# Antibody recognition of an ArsR/SmtB family metalloregulator

A surface that mixes charged and nonpolar groups poses a double problem: a binder must cover the hydrocarbon while compensating the nearby charges for the water it displaces. This case concerned such a site on an ArsR/SmtB family transcription factor from Thermomicrobia, a largely helical surface where acidic and basic side chains lay among leucine, isoleucine and proline.

Target sequence: MGTHEEMDLITGETPRGGEVDQGALHPRLGRRFARRVEPQEARRQAELLAKYFRGLTDVTRLRILDLLIREGELNVSELVERLDQPQGRVSSHLACLRDCGYVSARREGKFVYYRVADQRVPLLLALAKDMLADHAEAIIACTRM

Starting antibody Fv: VH: EVKLVESEGGLVQPGSSMKFSCTASGFKLSEYWMAWVRQVPGKGLEWVANISASGRRKDYLDSLKSRFIISRDNAKNILYLQMSSLKSEDTATYYCARADQEIQRFYWGQGTTLTVSS VL: DIVMTQSQKFMSTSVGDRVSVTCKASQNIHIIVAWYQQKPGQSPKALIYSASRRFSGVPDRFTGSGSGTDFTLTINNVQSEDLAYFCQQRNLYKYTFGGGTKLEIK

The two are predicted to dock like this:
């Protein structure tokens, strides 16, 4: 779990005061003001989001993304050289990043080249780093992660 | 301070070749994507090419890729644009730029003017 | 390739006015849009990234909005030095700019 949460300072949850949870009006069912999102579906969405973020909770994977942002594309051998990590470990991280949609791969001859899959990924990382800068001391001191 | 200074422009005849250089200071060139952008007098900006931090990847405006070559010398902190088979429509001010990838930002040079005329 | 269209090439305005410069992308680019200002004889200057975020040092009279395909740069309290504005997108390491909007300030 890579999610940072300052202990209950805020209740590590989004503010919910004033929220209006409105069910969708569904004419065929005749129900009004039903919950717009069923509790089961909301939990599943949160579980998916948590898993999506766990794809980024590894130092090597973050270093891979930084290299790909700087270079555009790199194959596995180039990443291994830059990271100074065993090929099997780098390949495993790339598979995880690809499965989560952070990188994509293309084959060229006997080599597979990786790149950032979505132009919003660099922005996500930049935003996280900007927010991190405001909380670095607390994060370093945190023992719950 | 990020600073980019393009080499002197010039007047050349159609069919000629020319090479611009851009000297960078205030940052390590090897850490950043770099780009060339041009602007025809009185017109808008047109992205020409970019190049990855190590030079491994280069991208071009499709109509220019057969005639223009972007390159870099990271040891000297210099970016280049080699232009061949020049045409009158290549007349423009050419800007060197640092193209930050995480936050979409160009840091621009002062520009250098190429005129292609008989 | 993604086309960025600024349909208004020129806009007449006066000092102190509020103007909106629009930019339309040929396909969904989410919020990956930047805005630049350019004065005559000068290099472009970055104003906005990610559709709505100002760079450090940019006055709050400049605001950006939009997502998907439709984007707006709003300039409050237009000043005599406000001149030309360009939108920019990036996708798959390629960039395109809008054609630009030039303010004619009376």

All structures and outcomes described here were predicted by models, and none was checked by experiment. HC and LC mark the binder's heavy and light chains, each numbered sequentially.

The starting design, which served as the first reference, met target I69 through E73 mainly with CDR-H1 and CDR-H2. CDR-H3 reached target I69 and K129, while the light chain touched target G72, Q119, R120 and L123. A mutant replaced the reference only if it was predicted to improve on it.

## 1. LC positions 32 and 92

LC I32->S with LC L92->D left predicted binding about the same. LC D92, in CDR-L3, formed a salt bridge with target R115, which the leucine had only grazed. In CDR-L1, however, the serine gave up the isoleucine's packing against target R120, and LC H30 lost its hydrogen bond to that arginine. Gain and loss may have cancelled, and neither change was kept.

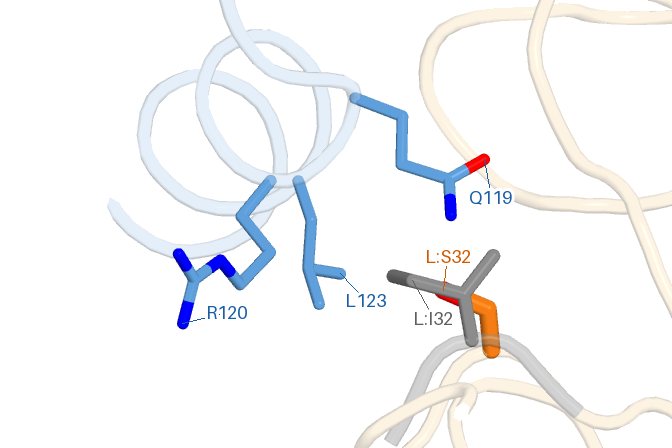
LC I32->S near target Q119, R120 and L123, with the old side chain gray, the new one orange and target residues blue. Dashes in these pictures mark polar contacts in a single prediction; the text follows the consensus of the predictions, so the two can differ.

## 2. HC positions 33 and 52

The mutant carrying HC W33->N and HC S52->G was predicted to bind far worse. In the reference, the CDR-H1 tryptophan lay against target R70 and G72 and hydrogen-bonded to the backbone of target I69 and R70, while the CDR-H2 serine touched target E71. The mutant could not be placed reliably, so its contacts were unknown. Removing a broad ring and loosening the adjacent loop plausibly spoiled the fit.

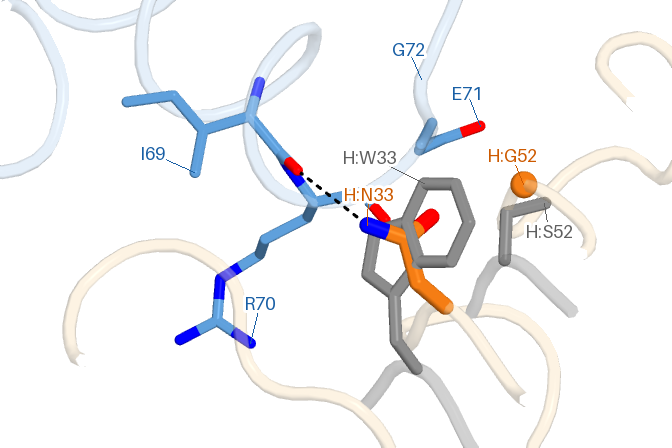
HC W33->N and HC S52->G beside target I69, R70, E71 and G72.

## 3. HC position 103 and LC position 93

Combining HC I103->L with LC Y93->L was computed to be unfavorable. The CDR-H3 isoleucine had only brushed target A126, whereas the CDR-L3 tyrosine had covered target G72 and hydrogen-bonded to its backbone. A leucine side chain cannot make that bond, but with no dependable model of the mutant complex, the cause remained uncertain.

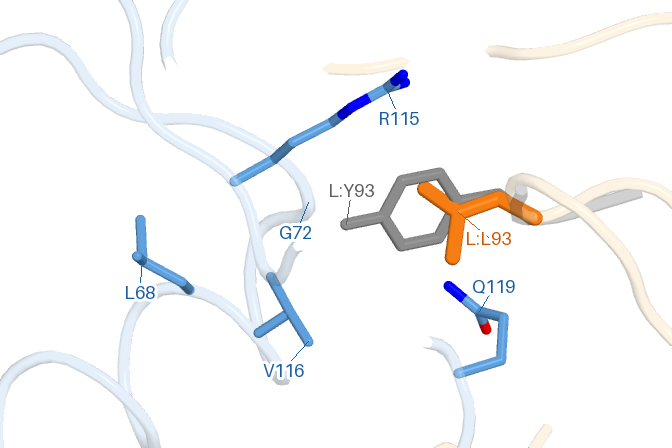
LC Y93->L, overlaid on the reference pose, near target G72, R115 and Q119.

## 4. HC position 102 and LC position 30

HC E102->Y and LC H30->Q together were predicted to stabilize the complex. The CDR-H3 glutamate had paired with target K129 but sat near the like charge of target D66. Tyrosine hydrogen-bonded to both and packed against target I69, P122, L125 and A126. Its neutral hydroxyl, able to donate and accept, probably suited these opposite charges while its ring covered nonpolar surface.

LC Q30 still rested on target R120, though without the histidine's hydrogen bond. Elsewhere, HC E31 gained a backbone hydrogen bond to target R70, and HC I103 settled against target L123. Both changes entered the reference, their separate shares unresolved.

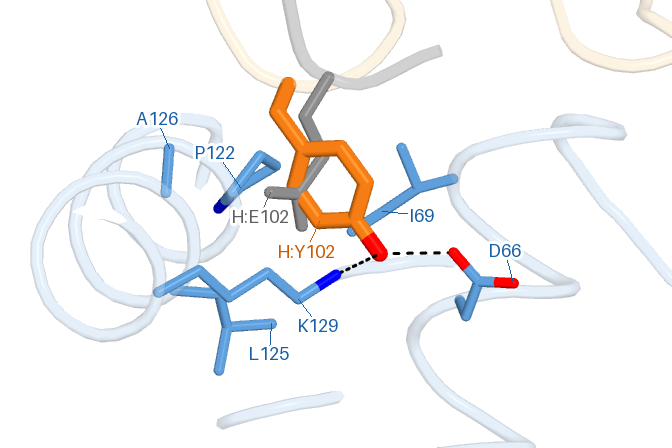
HC E102->Y among target D66, I69, P122, L125, A126 and K129.

## 5. HC positions 31 and 53

With HC E31->D and HC A53->V, the antibody was expected to be a stronger binder. In CDR-H1, aspartate made a salt bridge with target R70 where glutamate had made a backbone hydrogen bond. In CDR-H2, valine preserved alanine's packing and backbone-to-backbone bond with target R70 and also reached target E71. These gains apparently outweighed the loss of a backbone hydrogen bond from HC S54 to target E71. This mutant became the reference.

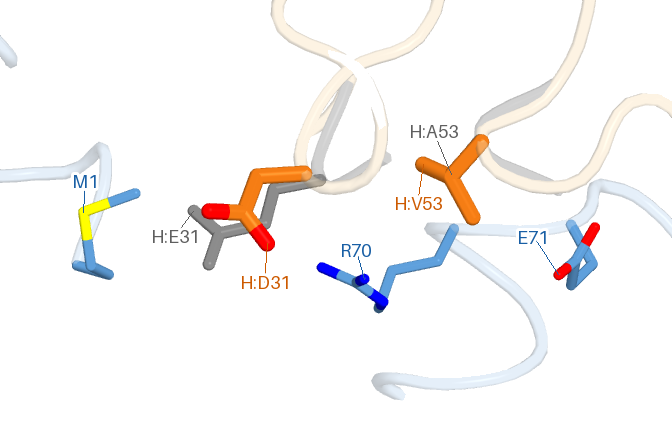
HC A53->V and HC E31->D near target R70 and E71, with the old binder overlaid on the new pose.

## 6. LC positions 92 and 93

LC L92->P with LC Y93->R was predicted to destabilize the complex. Proline, like leucine, made only glancing contact. Arginine lost the tyrosine's hydrogen bond and packing at target G72 and brought a positive charge near target R115, while HC R57 now approached target R106. Repulsion may have compounded the lost contacts.

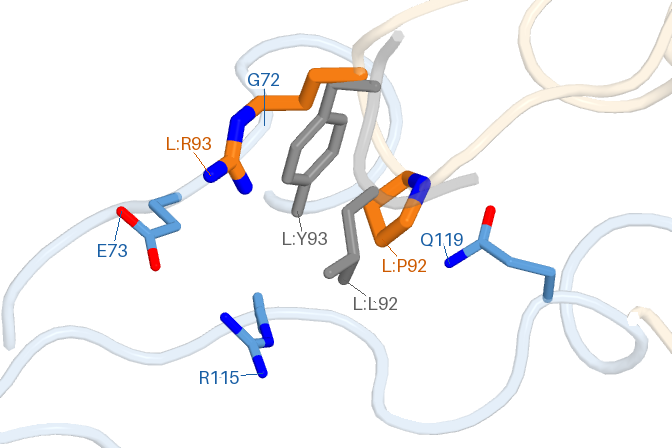
LC Y93->R and LC L92->P near target G72, E73, R115 and Q119.

## 7. HC positions 56 and 101

HC R56->A and HC Q101->W gave a mutant predicted to bind worse. The CDR-H2 arginine, although close to target R82, had lain against target L74 and formed a salt bridge with target E78. Alanine scarcely reached target E71. The CDR-H3 tryptophan made fuller contact with target I69 than glutamine had, and LC Y93 gained contact with target R115, but this packing seemingly did not repay the loss.

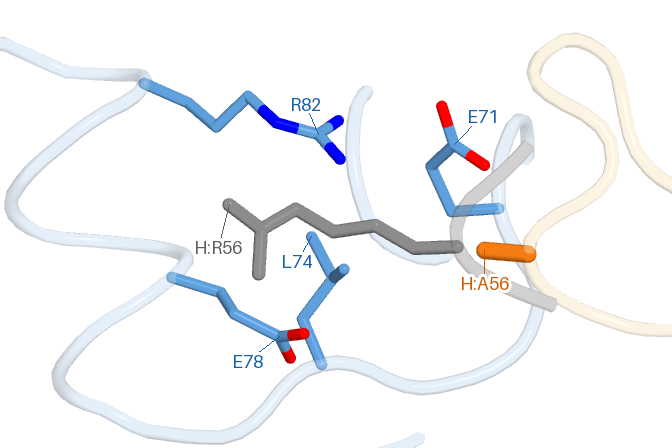
HC R56->A near target E71, L74, E78 and R82.

## 8. HC position 30 and LC position 93

The pair HC S30->R and LC Y93->N was computed to be unfavorable. The CDR-H1 serine's backbone hydrogen bond to target R70 gave way to a marginal contact, and asparagine kept none of the tyrosine's hold on target G72. The binder shifted, and HC W33 lost its packing against target E71. Either change could have been responsible.

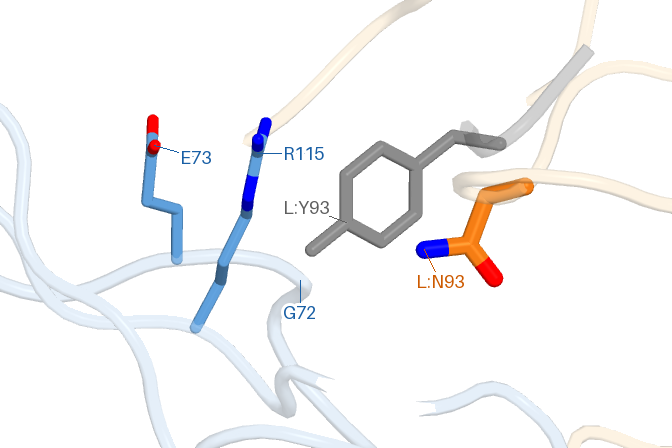
LC Y93->N near target G72, E73 and R115.

## 9. LC positions 52 and 55

LC S52->N with LC F55->Y was computed to be roughly neutral. Neither CDR-L2 position made lasting contact with the target before or after, which probably explained the tolerance. The reference was unchanged.

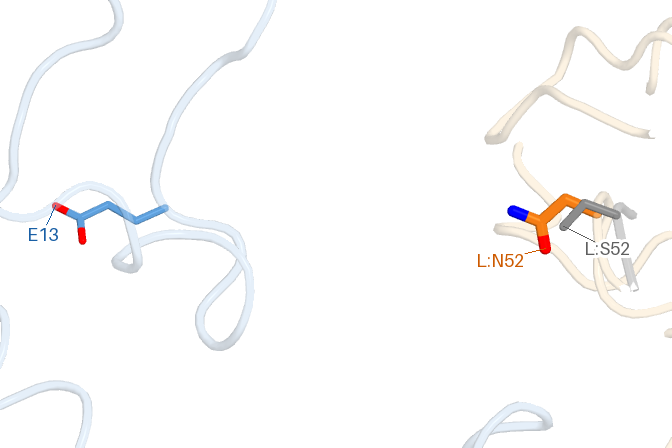
LC S52->N shown with target E13.

## 10. HC positions 52 and 53

The mutant with HC S52->G and HC V53->L was expected to be a weaker binder. Glycine lost the serine's hydrogen bond and packing at target E71. Leucine still touched target R70 but lacked valine's backbone bond to it and its contact with target E71. As the binder moved, HC W33 lost its bond to target I69 and its packing against target R70, and HC S54 lost its bond to target E71. Added flexibility, added bulk or both may have disturbed these interdependent contacts.

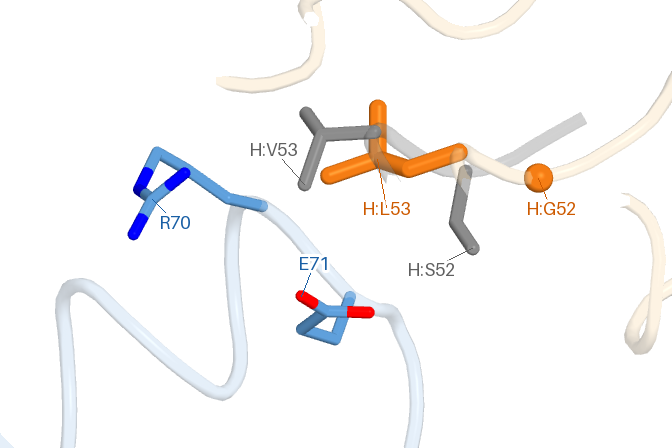
HC V53->L and HC S52->G beside target R70 and E71.

## 11. LC positions 49 and 92

After LC Y49->F and LC L92->I, the antibody was predicted to bind about equally well. The framework phenylalanine grazed target L123, where tyrosine had made no stable contact, and isoleucine rested more fully on target R115 than leucine had. The pose shifted, and these small additions brought no evident benefit. Neither change was retained.

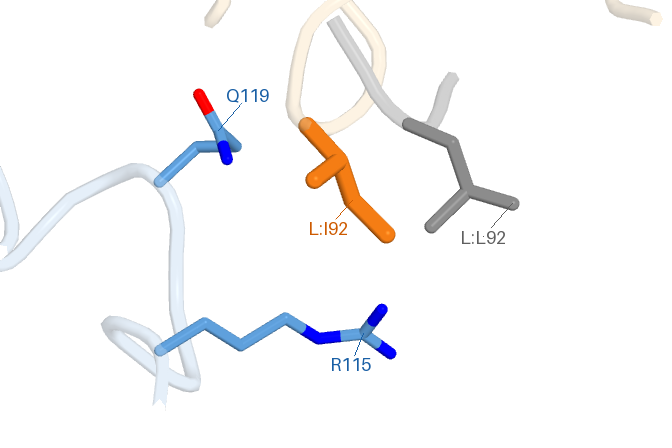
LC L92->I near target R115 and Q119.

## 12. HC positions 98 and 102

HC R98->M with HC Y102->I was predicted to destabilize the complex greatly. Isoleucine touched target L123 and A126 but lost the tyrosine's bonds to target D66 and K129 and much of its packing. In the altered pose, HC Q104 bonded to the backbone of target Q119 and LC Y93 met target R115, but HC R57 neared the like charge of target R106. HC position 98 made no persistent target contact in either form, although it could have influenced the shape of CDR-H3.

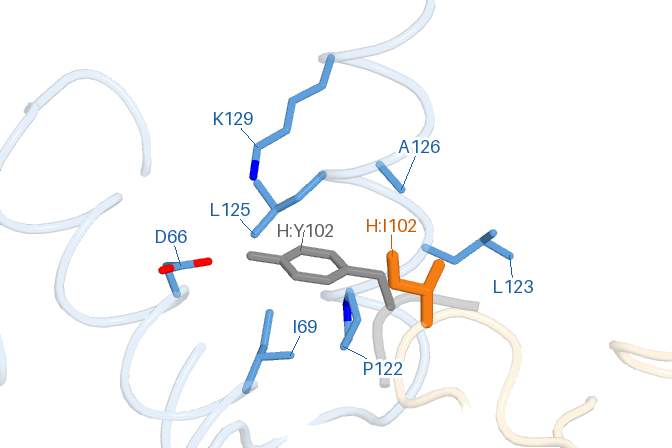
HC Y102->I among target D66, I69, P122, L123, A126 and K129.

## 13. HC position 102 and LC position 55

The combination of HC Y102->T and LC F55->Y was predicted to bind worse. The binder shifted, and threonine retained packing only with target P122 and A126. Its short side chain presumably could not deliver a hydroxyl to target D66 and K129. LC Y55 stayed off the interface and had been tolerated in mutant 9, which suggested that the cost lay in the heavy chain.

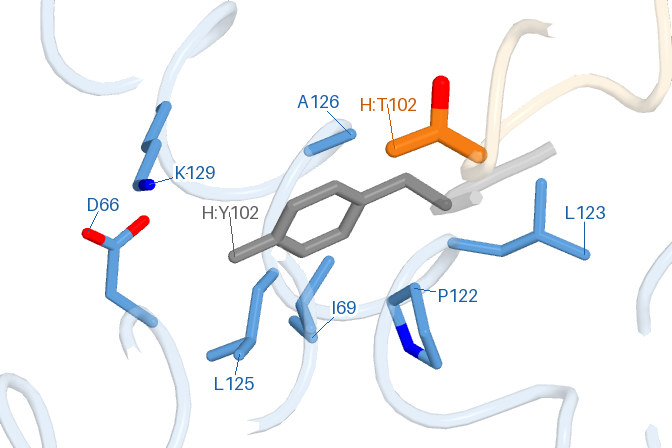
HC Y102->T among target D66, I69, P122, A126 and K129.

## 14. HC position 102 and LC position 53

HC Y102->L with LC R53->Y was expected to yield a weaker binder. Leucine kept contact with target I69, P122 and A126 and added a backbone-to-backbone bond with target L123, but the bonds to target D66 and K129 disappeared. The pose changed, and HC W33 lost its packing against target E71. Neither residue at LC position 53, in CDR-L2, engaged the target steadily, so the result hinted that an aliphatic side chain could not stand in for tyrosine.

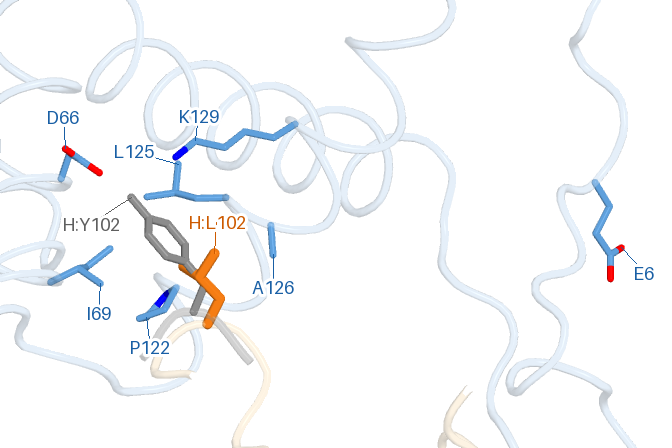
HC Y102->L among target D66, I69, P122, L125, A126 and K129.

## What the site favored

The best design was mutant 5, carrying HC E31->D, HC A53->V, HC E102->Y and LC H30->Q. It was predicted to bind far better than the starting design, although its interface was modelled with only moderate confidence.

Final sequence: VH: EVKLVESEGGLVQPGSSMKFSCTASGFKLSDYWMAWVRQVPGKGLEWVANISVSGRRKDYLDSLKSRFIISRDNAKNILYLQMSSLKSEDTATYYCARADQYIQRFYWGQGTTLTVSS VL: DIVMTQSQKFMSTSVGDRVSVTCKASQNIQIIVAWYQQKPGQSPKALIYSASRRFSGVPDRFTGSGSGTDFTLTINNVQSEDLAYFCQQRNLYKYTFGGGTKLEIK

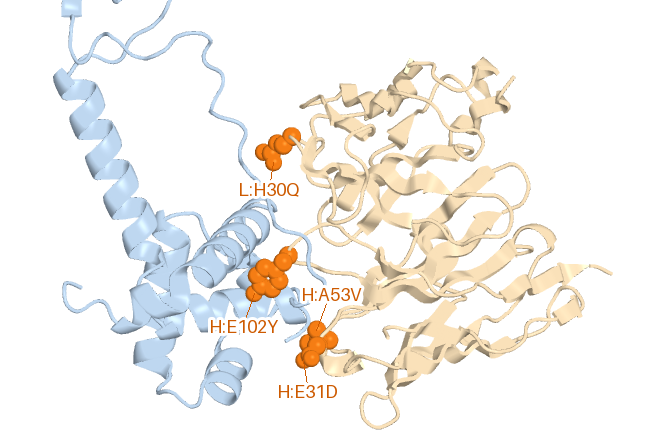
The final complex, with the target pale blue, the binder pale orange and side chains that differ from the start as orange spheres.

The predictions favored aromatic residues that both packed and hydrogen-bonded: HC Y102 between target D66 and K129, HC W33 along target I69 through G72, and LC Y93 over target G72. Around target R70 and E71, they favored compact residues, namely the acidic HC D31, the branched HC V53 and serines at HC positions 30, 52 and 54. HC R56 and HC R57 supplied positive partners for target E78 and E73, while LC R90 and LC N91 hydrogen-bonded to target Q119.

The predictions argued against smaller or charged replacements for the three aromatics, against glycine at HC position 52, and against trading the salt bridge to target E78 for packing elsewhere. Changes at the light chain's margins offered little. Because every mutant carried a pair of changes, these preferences remained inferences, best supported at HC position 102 and LC position 93, where several substitutions pointed the same way.